# Antibody variants against a BsuPI domain protein

The target was the intracellular proteinase inhibitor BsuPI domain-containing protein from Bacillaceae.

Target sequence: MGLEAKLTYSESGPDSVMLHFVVENNSDASEMVTFRSGQRYDYILYRDGVRIEQFSEGKMFTMIYEEIMVEPGQELSFDIPLKDLQPGRHKVIVWLADSAWPGVRDRLEFDI

Starting Fv, with heavy and light chains each numbered sequentially: VH: QITLKESGPTLVKPTQTLTLTCTVSGFSLTDNGVHWIRQPPGKALEWLGVIFANGKTNYNAAFMSRLTITKDNSKNQVVLTMNNMDPVDTATYYCARDINDMWEFDYWGQGTLVTVSS VL: DIQMTQSPSSLSASVGDRVTITCKASQDIFFFVAWYQQKPGKAPKLLIYDADTRFTGVPDRFSGSGYGTDFTFTISSLQPEDIATYFCQQISSSSTTFGQGTKLEIK

The two are predicted to dock like this:
Amino acid sequence: MGLEAKLTYSESGPDSVMLHFVVENNSDASEMVTFRSGQRYDYILYRDGVRIEQFSEGKMFTMIYEEIMVEPGQELSFDIPLKDLQPGRHKVIVWLADSAWPGVRDRLEFDI
Amino acid sequence: QITLKESGPTLVKPTQTLTLTCTVSGFSLTDNGVHWIRQPPGKALEWLGVIFANGKTNYNAAFMSRLTITKDNSKNQVVLTMNNMDPVDTATYYCARDINDMWEFDYWGQGTLVTVSS
Amino acid sequence: DIQMTQSPSSLSASVGDRVTITCKASQDIFFFVAWYQQKPGKAPKLLIYDADTRFTGVPDRFSGSGYGTDFTFTISSLQPEDIATYFCQQISSSSTTFGQGTKLEIK
């Protein structure tokens, strides 16, 4: 059972939300996360079933490789702002930027 | 344009070692991992393993004793080596990439059929 | 290891029919399921990921649903070009496995 992701959000304005992406080690063993750049996560945002954006598109990240050991009960936390949202039913899928952990992802839906 | 292409022998005798090469284009092996997946005739796809951008590997436990995946980043090549081939290993072998790191494979090679018989 | 039990193993339907294929996981896999179409002699094509999200360019007649252990793939109105074998896939932190496939034929 290694790393597990949970996604929640809070309102940060009339057309904005803050996503709270938390990755926790729920096992009894230390688990390693490997980042091959400054990118820590990615997301895809949809509105009314239409793809709006992906976080990493058009972005440049540092070329800094990093390995992080996550001990049992420890977590990594990321606050992800979504701004200038148009009215509609939104869905967002967020995942950890480590291809060795494909199941460390979560999604949620919200209205603006 | 992202492409992957498998190459290597199409006929192998039992007990021999299979070596297949996946040549990639349109992305760098320092940025993305490459997976190997096979499909025996008329049967389900079987995931064999992956080599990640950093060179670490993860193998399906059923094959790990005879499976090695290596790569050469400068040549854009990923190599599958599988020892002690048996007729049950007859399959079409694919290499594949997942651009979102979620192991959903939207970029596949065309596949190469490997027949294991005497 | 997580097994994906797919049913039916084959099915025959007419153009315009609604087609339903199911996959059952041997343990809870949340929404981490993909569906593929494979035509003879070709590599699979991704249709649905995360149980219910269509991949870019996939026609609206293809859909998916489910959470936990029971997953459904639906073609709302079968077209002649939909003759293929369809597979589900589960993704876990350490491996991935595929269903045995459903061969779909047109009457």

All structures were modeled, so every effect on binding described here is a prediction rather than a measurement.

## 1. Heavy M102L

Heavy M102, in CDR-H3, lay against target W95 and R105. Leucine was predicted to be advantageous, and this variant became the current lead. L102 kept both contacts and added target P102, while light S92 and S93 gained hydrogen bonds to the target backbone. The branched, less flexible side chain probably fitted this patch more snugly.

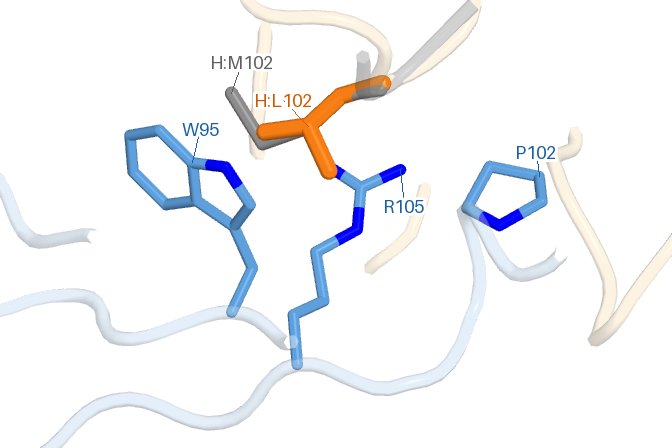
Heavy M102L with target W95, P102 and R105, showing the old side chain in gray, the new in orange and target residues in blue. These views use one predicted model apiece and draw its polar contacts as dashes; a bond that most other predictions lack is treated as absent in the text.

## 2. Light S93R

In CDR-L3, light S93 touched target W101 and hydrogen-bonded to the backbone of M1, L3 and G103. The arginine variant was expected to be a far weaker binder. The antibody adopted a different pose, with R93 paired to target E57. Presumably so long a side chain could not fit where serine had nestled.

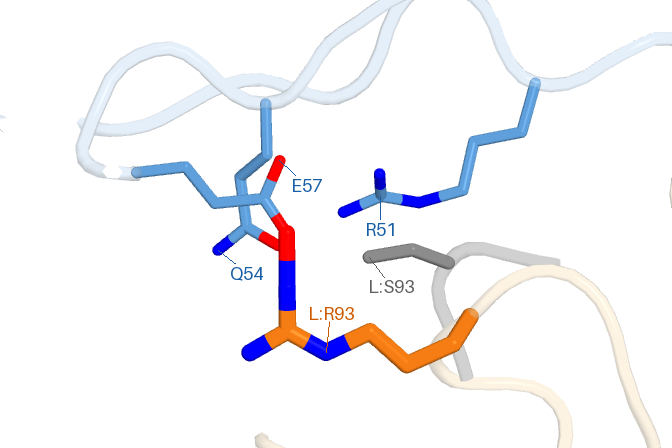
Light S93R with target R51, Q54 and E57, the earlier binder overlaid on the variant's pose.

## 3. Light F32Q

Light F32, in CDR-L1, rested on target G103 and R105. Glutamine was predicted to be severely damaging. No reliable binding mode emerged, but a polar amide may be a poor replacement for nonpolar surface against a glycine and an arginine's aliphatic stem.

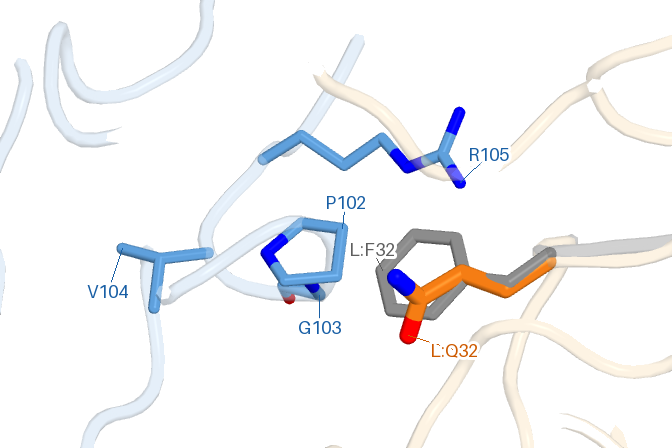
Light F32Q superimposed on the lead's pose, with target P102, G103, V104 and R105.

## 4. Light T53I

Light T53, in CDR-L2, contacted target Y46 and hydrogen-bonded to K91. Isoleucine was predicted to be tolerated without benefit and was not kept. It retained Y46 but lost the bond, while light F31 gained contact with target R105. Either that bond mattered little or the packing compensated.

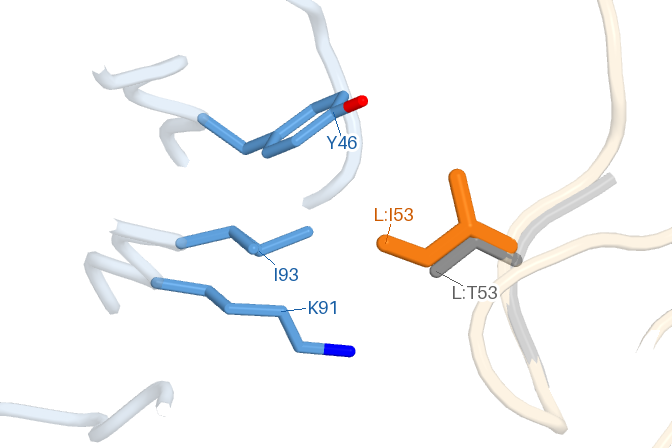
Light T53I beside target Y46, K91 and I93.

## 5. Light S93G

This substitution removed the light S93 side chain from beside target W101 and the M1 and L3 backbone. A much weaker binder was expected. The pose changed, leaving G93 only grazing target R51. Since glycine cannot crowd the site, serine probably contributed something of its own, through its hydroxyl or by restraining the loop.

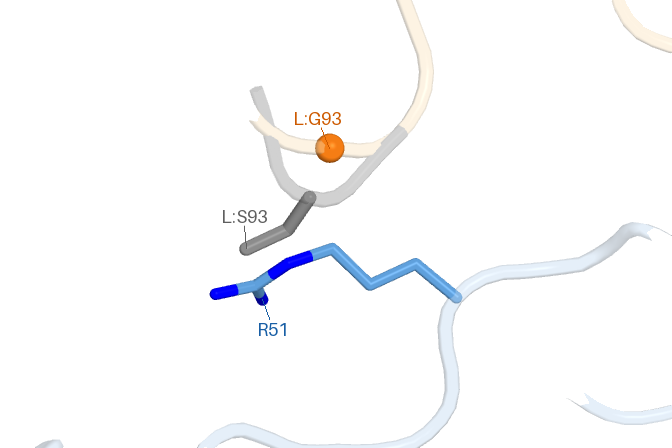
Light S93G with target R51, the earlier binder overlaid on the variant's pose.

## 6. Heavy K56W

Heavy K56, in CDR-H2, formed a salt bridge with target E67 and a hydrogen bond with Y65. Tryptophan was predicted to be highly damaging, and the antibody could not be placed with confidence. Losing the charge pair and adding a bulky ring could both have contributed.

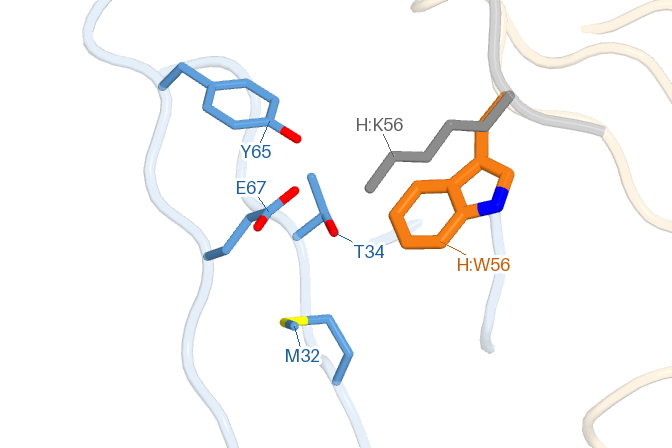
Heavy K56W superimposed on the lead's pose, with target M32, T34, Y65 and E67.

## 7. Light F32W

Tryptophan enlarged the light F32 ring that covered target G103 and R105. This variant was expected to be a far weaker binder than the current lead. Its orientation on the target was uncertain. Aromatic character was evidently not enough, and the indole may have exceeded the available space.

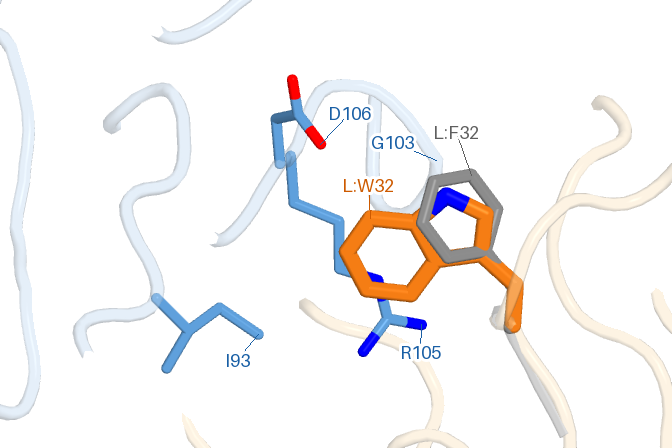
Light F32W superimposed on the lead's pose, with target I93, G103, R105 and D106.

## 8. Light F31Y

Light F31, in CDR-L1, lay across target strand residues I93, D106 and R107. Adding a hydroxyl was predicted to be strongly damaging. Y31 still touched R107 and hydrogen-bonded to its backbone and to D106, but left I93. Contacts with target K91, P102 and G103 also lapsed elsewhere, suggesting that accommodating the hydroxyl disturbed the wider fit.

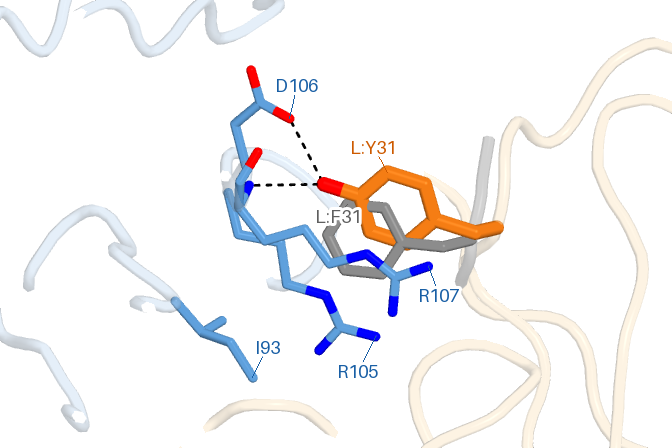
Light F31Y against target I93, R105, D106 and R107.

## 9. Heavy E104I

Heavy E104, in CDR-H3, made a salt bridge with target R105. Isoleucine was predicted to be tolerated, with no real change, and the current lead stood. I104 scarcely reached R105, and polar contacts to target W95, Y46 and K91 were lost elsewhere. The bridge seemed dispensable, perhaps because light D50 also paired with R105.

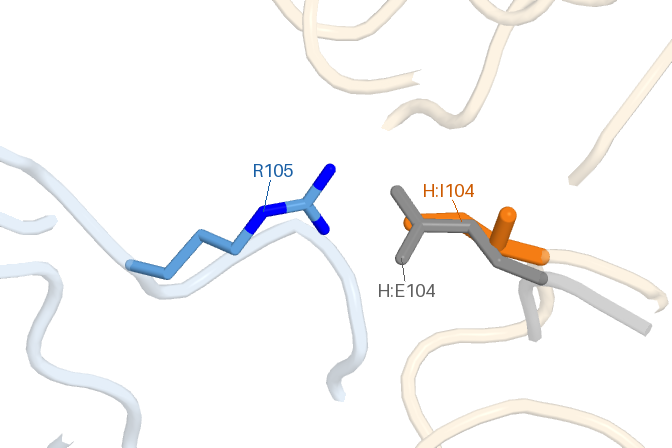
Heavy E104I near target R105.

## 10. Light F31N

Asparagine replaced the light F31 ring that spanned target I93, D106 and R107. The substitution was predicted to be severely damaging. There was no dependable complex to inspect, though a short polar side chain would be unlikely to cover the same stretch of strand.

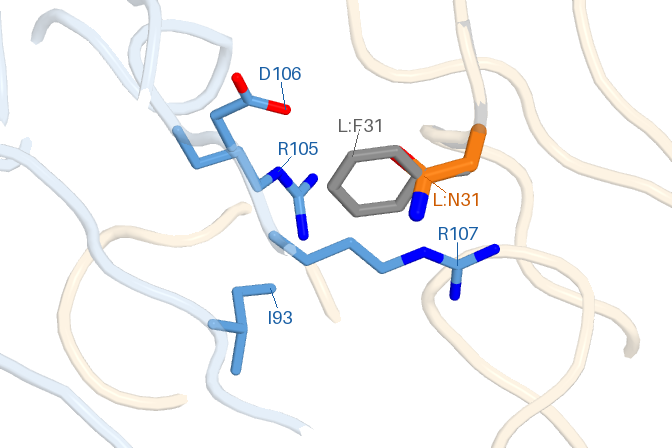
Light F31N superimposed on the lead's pose, with target I93, R105, D106 and R107.

## 11. Heavy F52L

Heavy F52, in CDR-H2, sat against target loop residues S99 and A100. With leucine, the antibody was expected to be a much weaker binder. Both contacts survived, although light S93 lost its backbone bond to target G103. That hardly explains so large an effect; a flat ring may simply support this loop better.

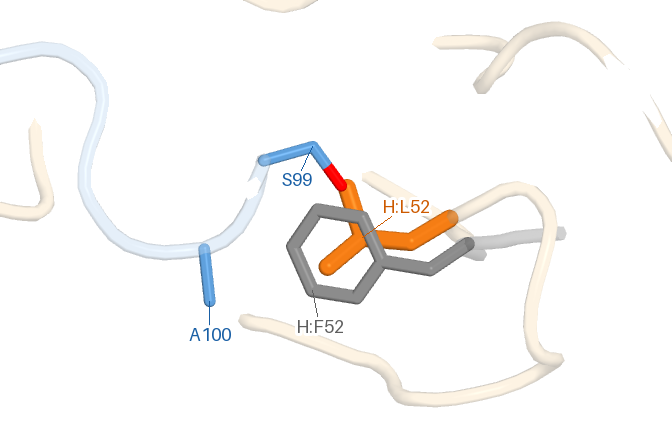
Heavy F52L beside target S99 and A100.

## 12. Light F30K

Light F30, in CDR-L1, had no consistent contact with the target. Lysine was predicted to be advantageous and joined heavy M102L in the current lead. K30 hydrogen-bonded to the backbone of target A5, while heavy A53 gained contact with target R36 and light F31 with target R105. The likely gain came from exchanging an idle hydrophobic ring for a flexible donor that could reach a carbonyl.

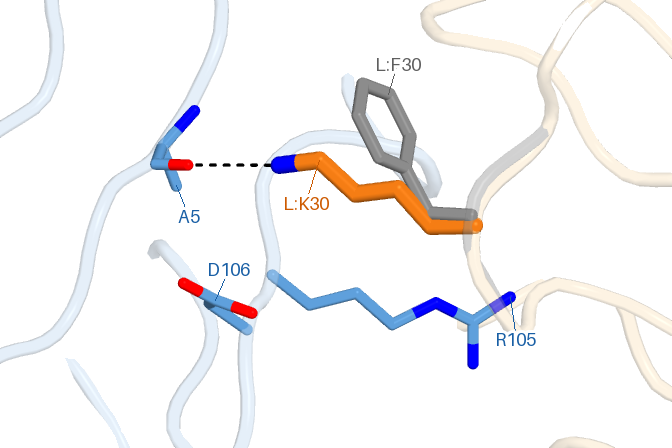
Light F30K with target A5, R105 and D106.

## 13. Heavy N100I

Heavy N100, in CDR-H3, hydrogen-bonded to target Q54 and met W95 through both packing and a backbone hydrogen bond. The isoleucine variant was expected to be a far weaker binder. I100 lost both bonds and only brushed W95, and heavy L102 came away from target P102. A branched hydrocarbon cannot replace the amide's bonding, and it may also have shifted the loop.

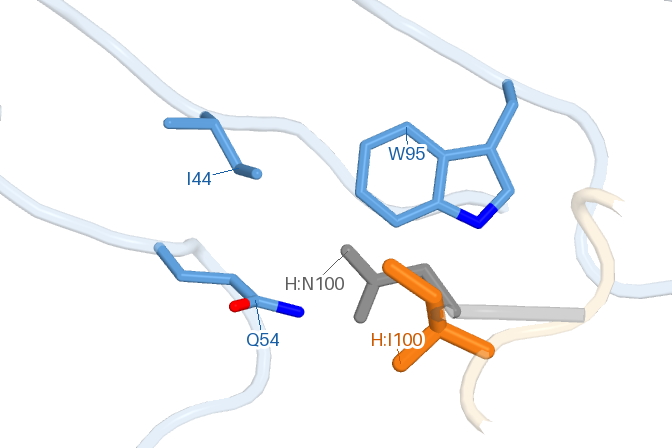
Heavy N100I with target I44, Q54 and W95.

## 14. Light F31Q

In the current lead, light F31 covered target R105, D106 and R107. Glutamine was predicted to be damaging. Q31 kept only R107, and light D50 switched its salt bridge from target R105 to R107. Together with the tyrosine and asparagine variants, this suggested a preference for a broad, wholly nonpolar ring.

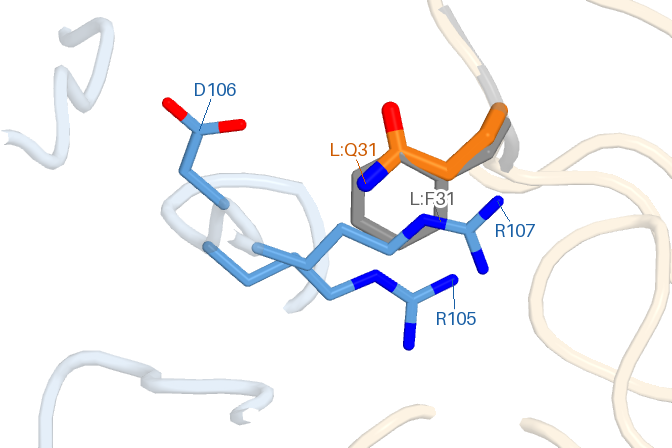
Light F31Q against target R105, D106 and R107.

## 15. Light F32L

Leucine took the place of light F32 over target G103 and R105. This variant was expected to be a stronger binder and became the current lead. L32 held both contacts, heavy D101 gained a salt bridge to target R36, and light K30 bonded to the target R105 backbone. In exchange, heavy T30 and A53 left R36, and heavy N100 lost its backbone bond to target W95. Unlike glutamine or tryptophan, leucine is both nonpolar and compact, which may have let the neighboring loops settle.

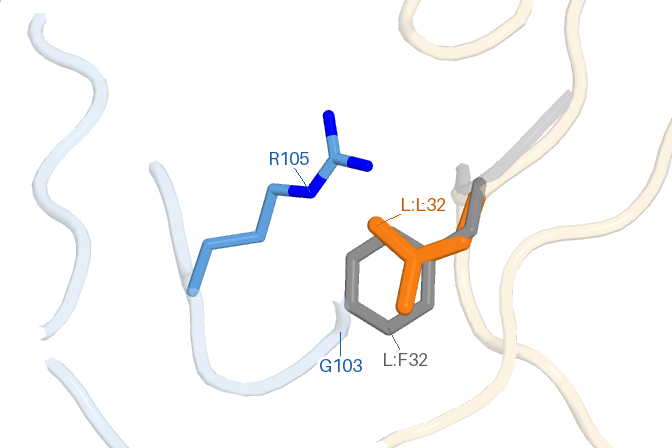
Light F32L beside target G103 and R105.

## 16. Heavy N100S

Heavy N100 still bonded to target Q54 and leaned on W95. Shortening it to serine was predicted to be damaging. S100 stayed on W95 but lost Q54, and heavy L102 again parted from target P102. Polarity alone seemed insufficient without asparagine's reach.

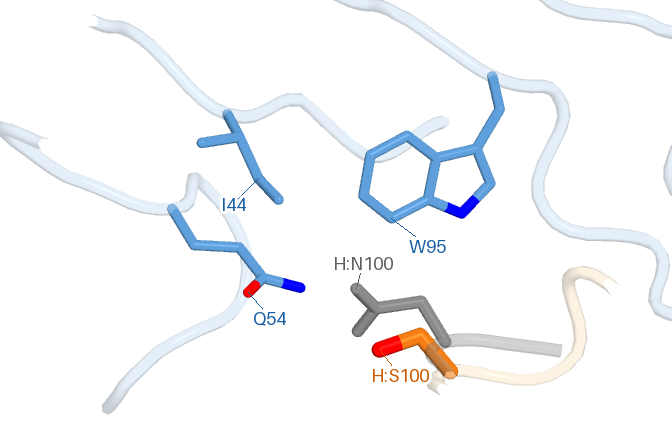
Heavy N100S with target I44, Q54 and W95.

## 17. Light Y49H

Light Y49, a framework residue, hydrogen-bonded to target Y46. Histidine was predicted to be tolerated, roughly matching the current lead, and was not carried forward. H49 made only marginal contact with Y46. Changes elsewhere may have balanced out: for example, heavy N100 regained its backbone bond to target W95, while light K30 lost its bond to target A5.

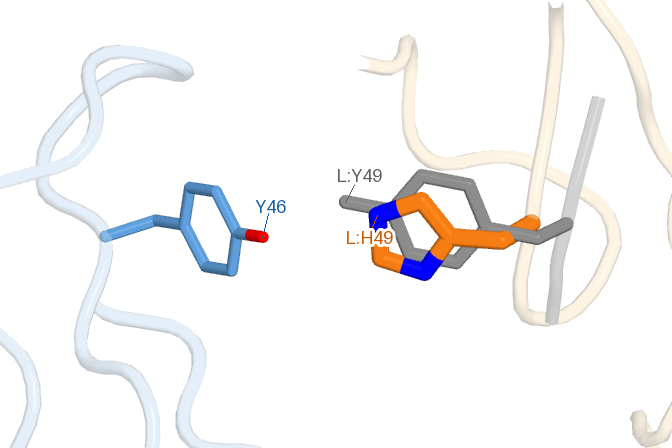
Light Y49H near target Y46.

## The final design and the target's preferences

The best design combined heavy M102L with light F30K/F32L and was expected to be a far stronger binder than the starting antibody.

Final sequence: VH: QITLKESGPTLVKPTQTLTLTCTVSGFSLTDNGVHWIRQPPGKALEWLGVIFANGKTNYNAAFMSRLTITKDNSKNQVVLTMNNMDPVDTATYYCARDINDLWEFDYWGQGTLVTVSS VL: DIQMTQSPSSLSASVGDRVTITCKASQDIKFLVAWYQQKPGKAPKLLIYDADTRFTGVPDRFSGSGYGTDFTFTISSLQPEDIATYFCQQISSSSTTFGQGTKLEIK

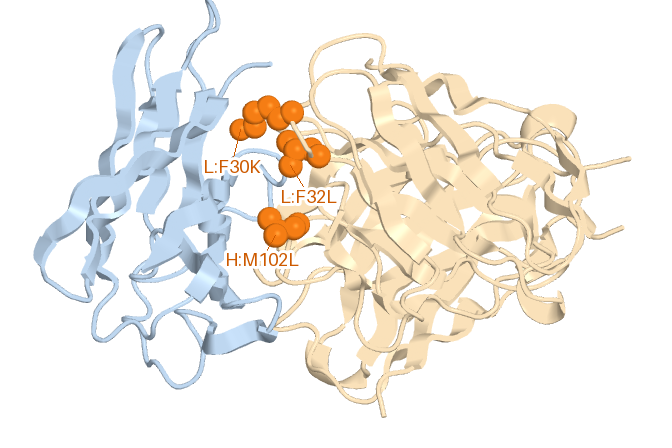
The final complex, with the target in pale blue, the antibody in pale orange and the substituted side chains as orange spheres.

The predictions favored an antibody fitted closely around the target's S99 to V104 loop and the adjoining strand residues W95 and R105 to R107. The nonpolar contacts were sensitive to shape: leucine was preferred at heavy 102 and light 32, and phenylalanine at heavy 52 and light 31. Around them, the favored polar residues were heavy N100 for target Q54, light S93 for the backbone near the target's N terminus, heavy K56 for target E67, and light K30, which in the final model reached both target backbone and D106.

Heavy 104 and light 49 and 53 each accepted a substitution without predicted gain. Elsewhere, the predictions argued against polar groups at light 31 or 32, extra bulk at light 32 or 93, and removing the side-chain bonds of heavy K56, heavy N100 or light S93.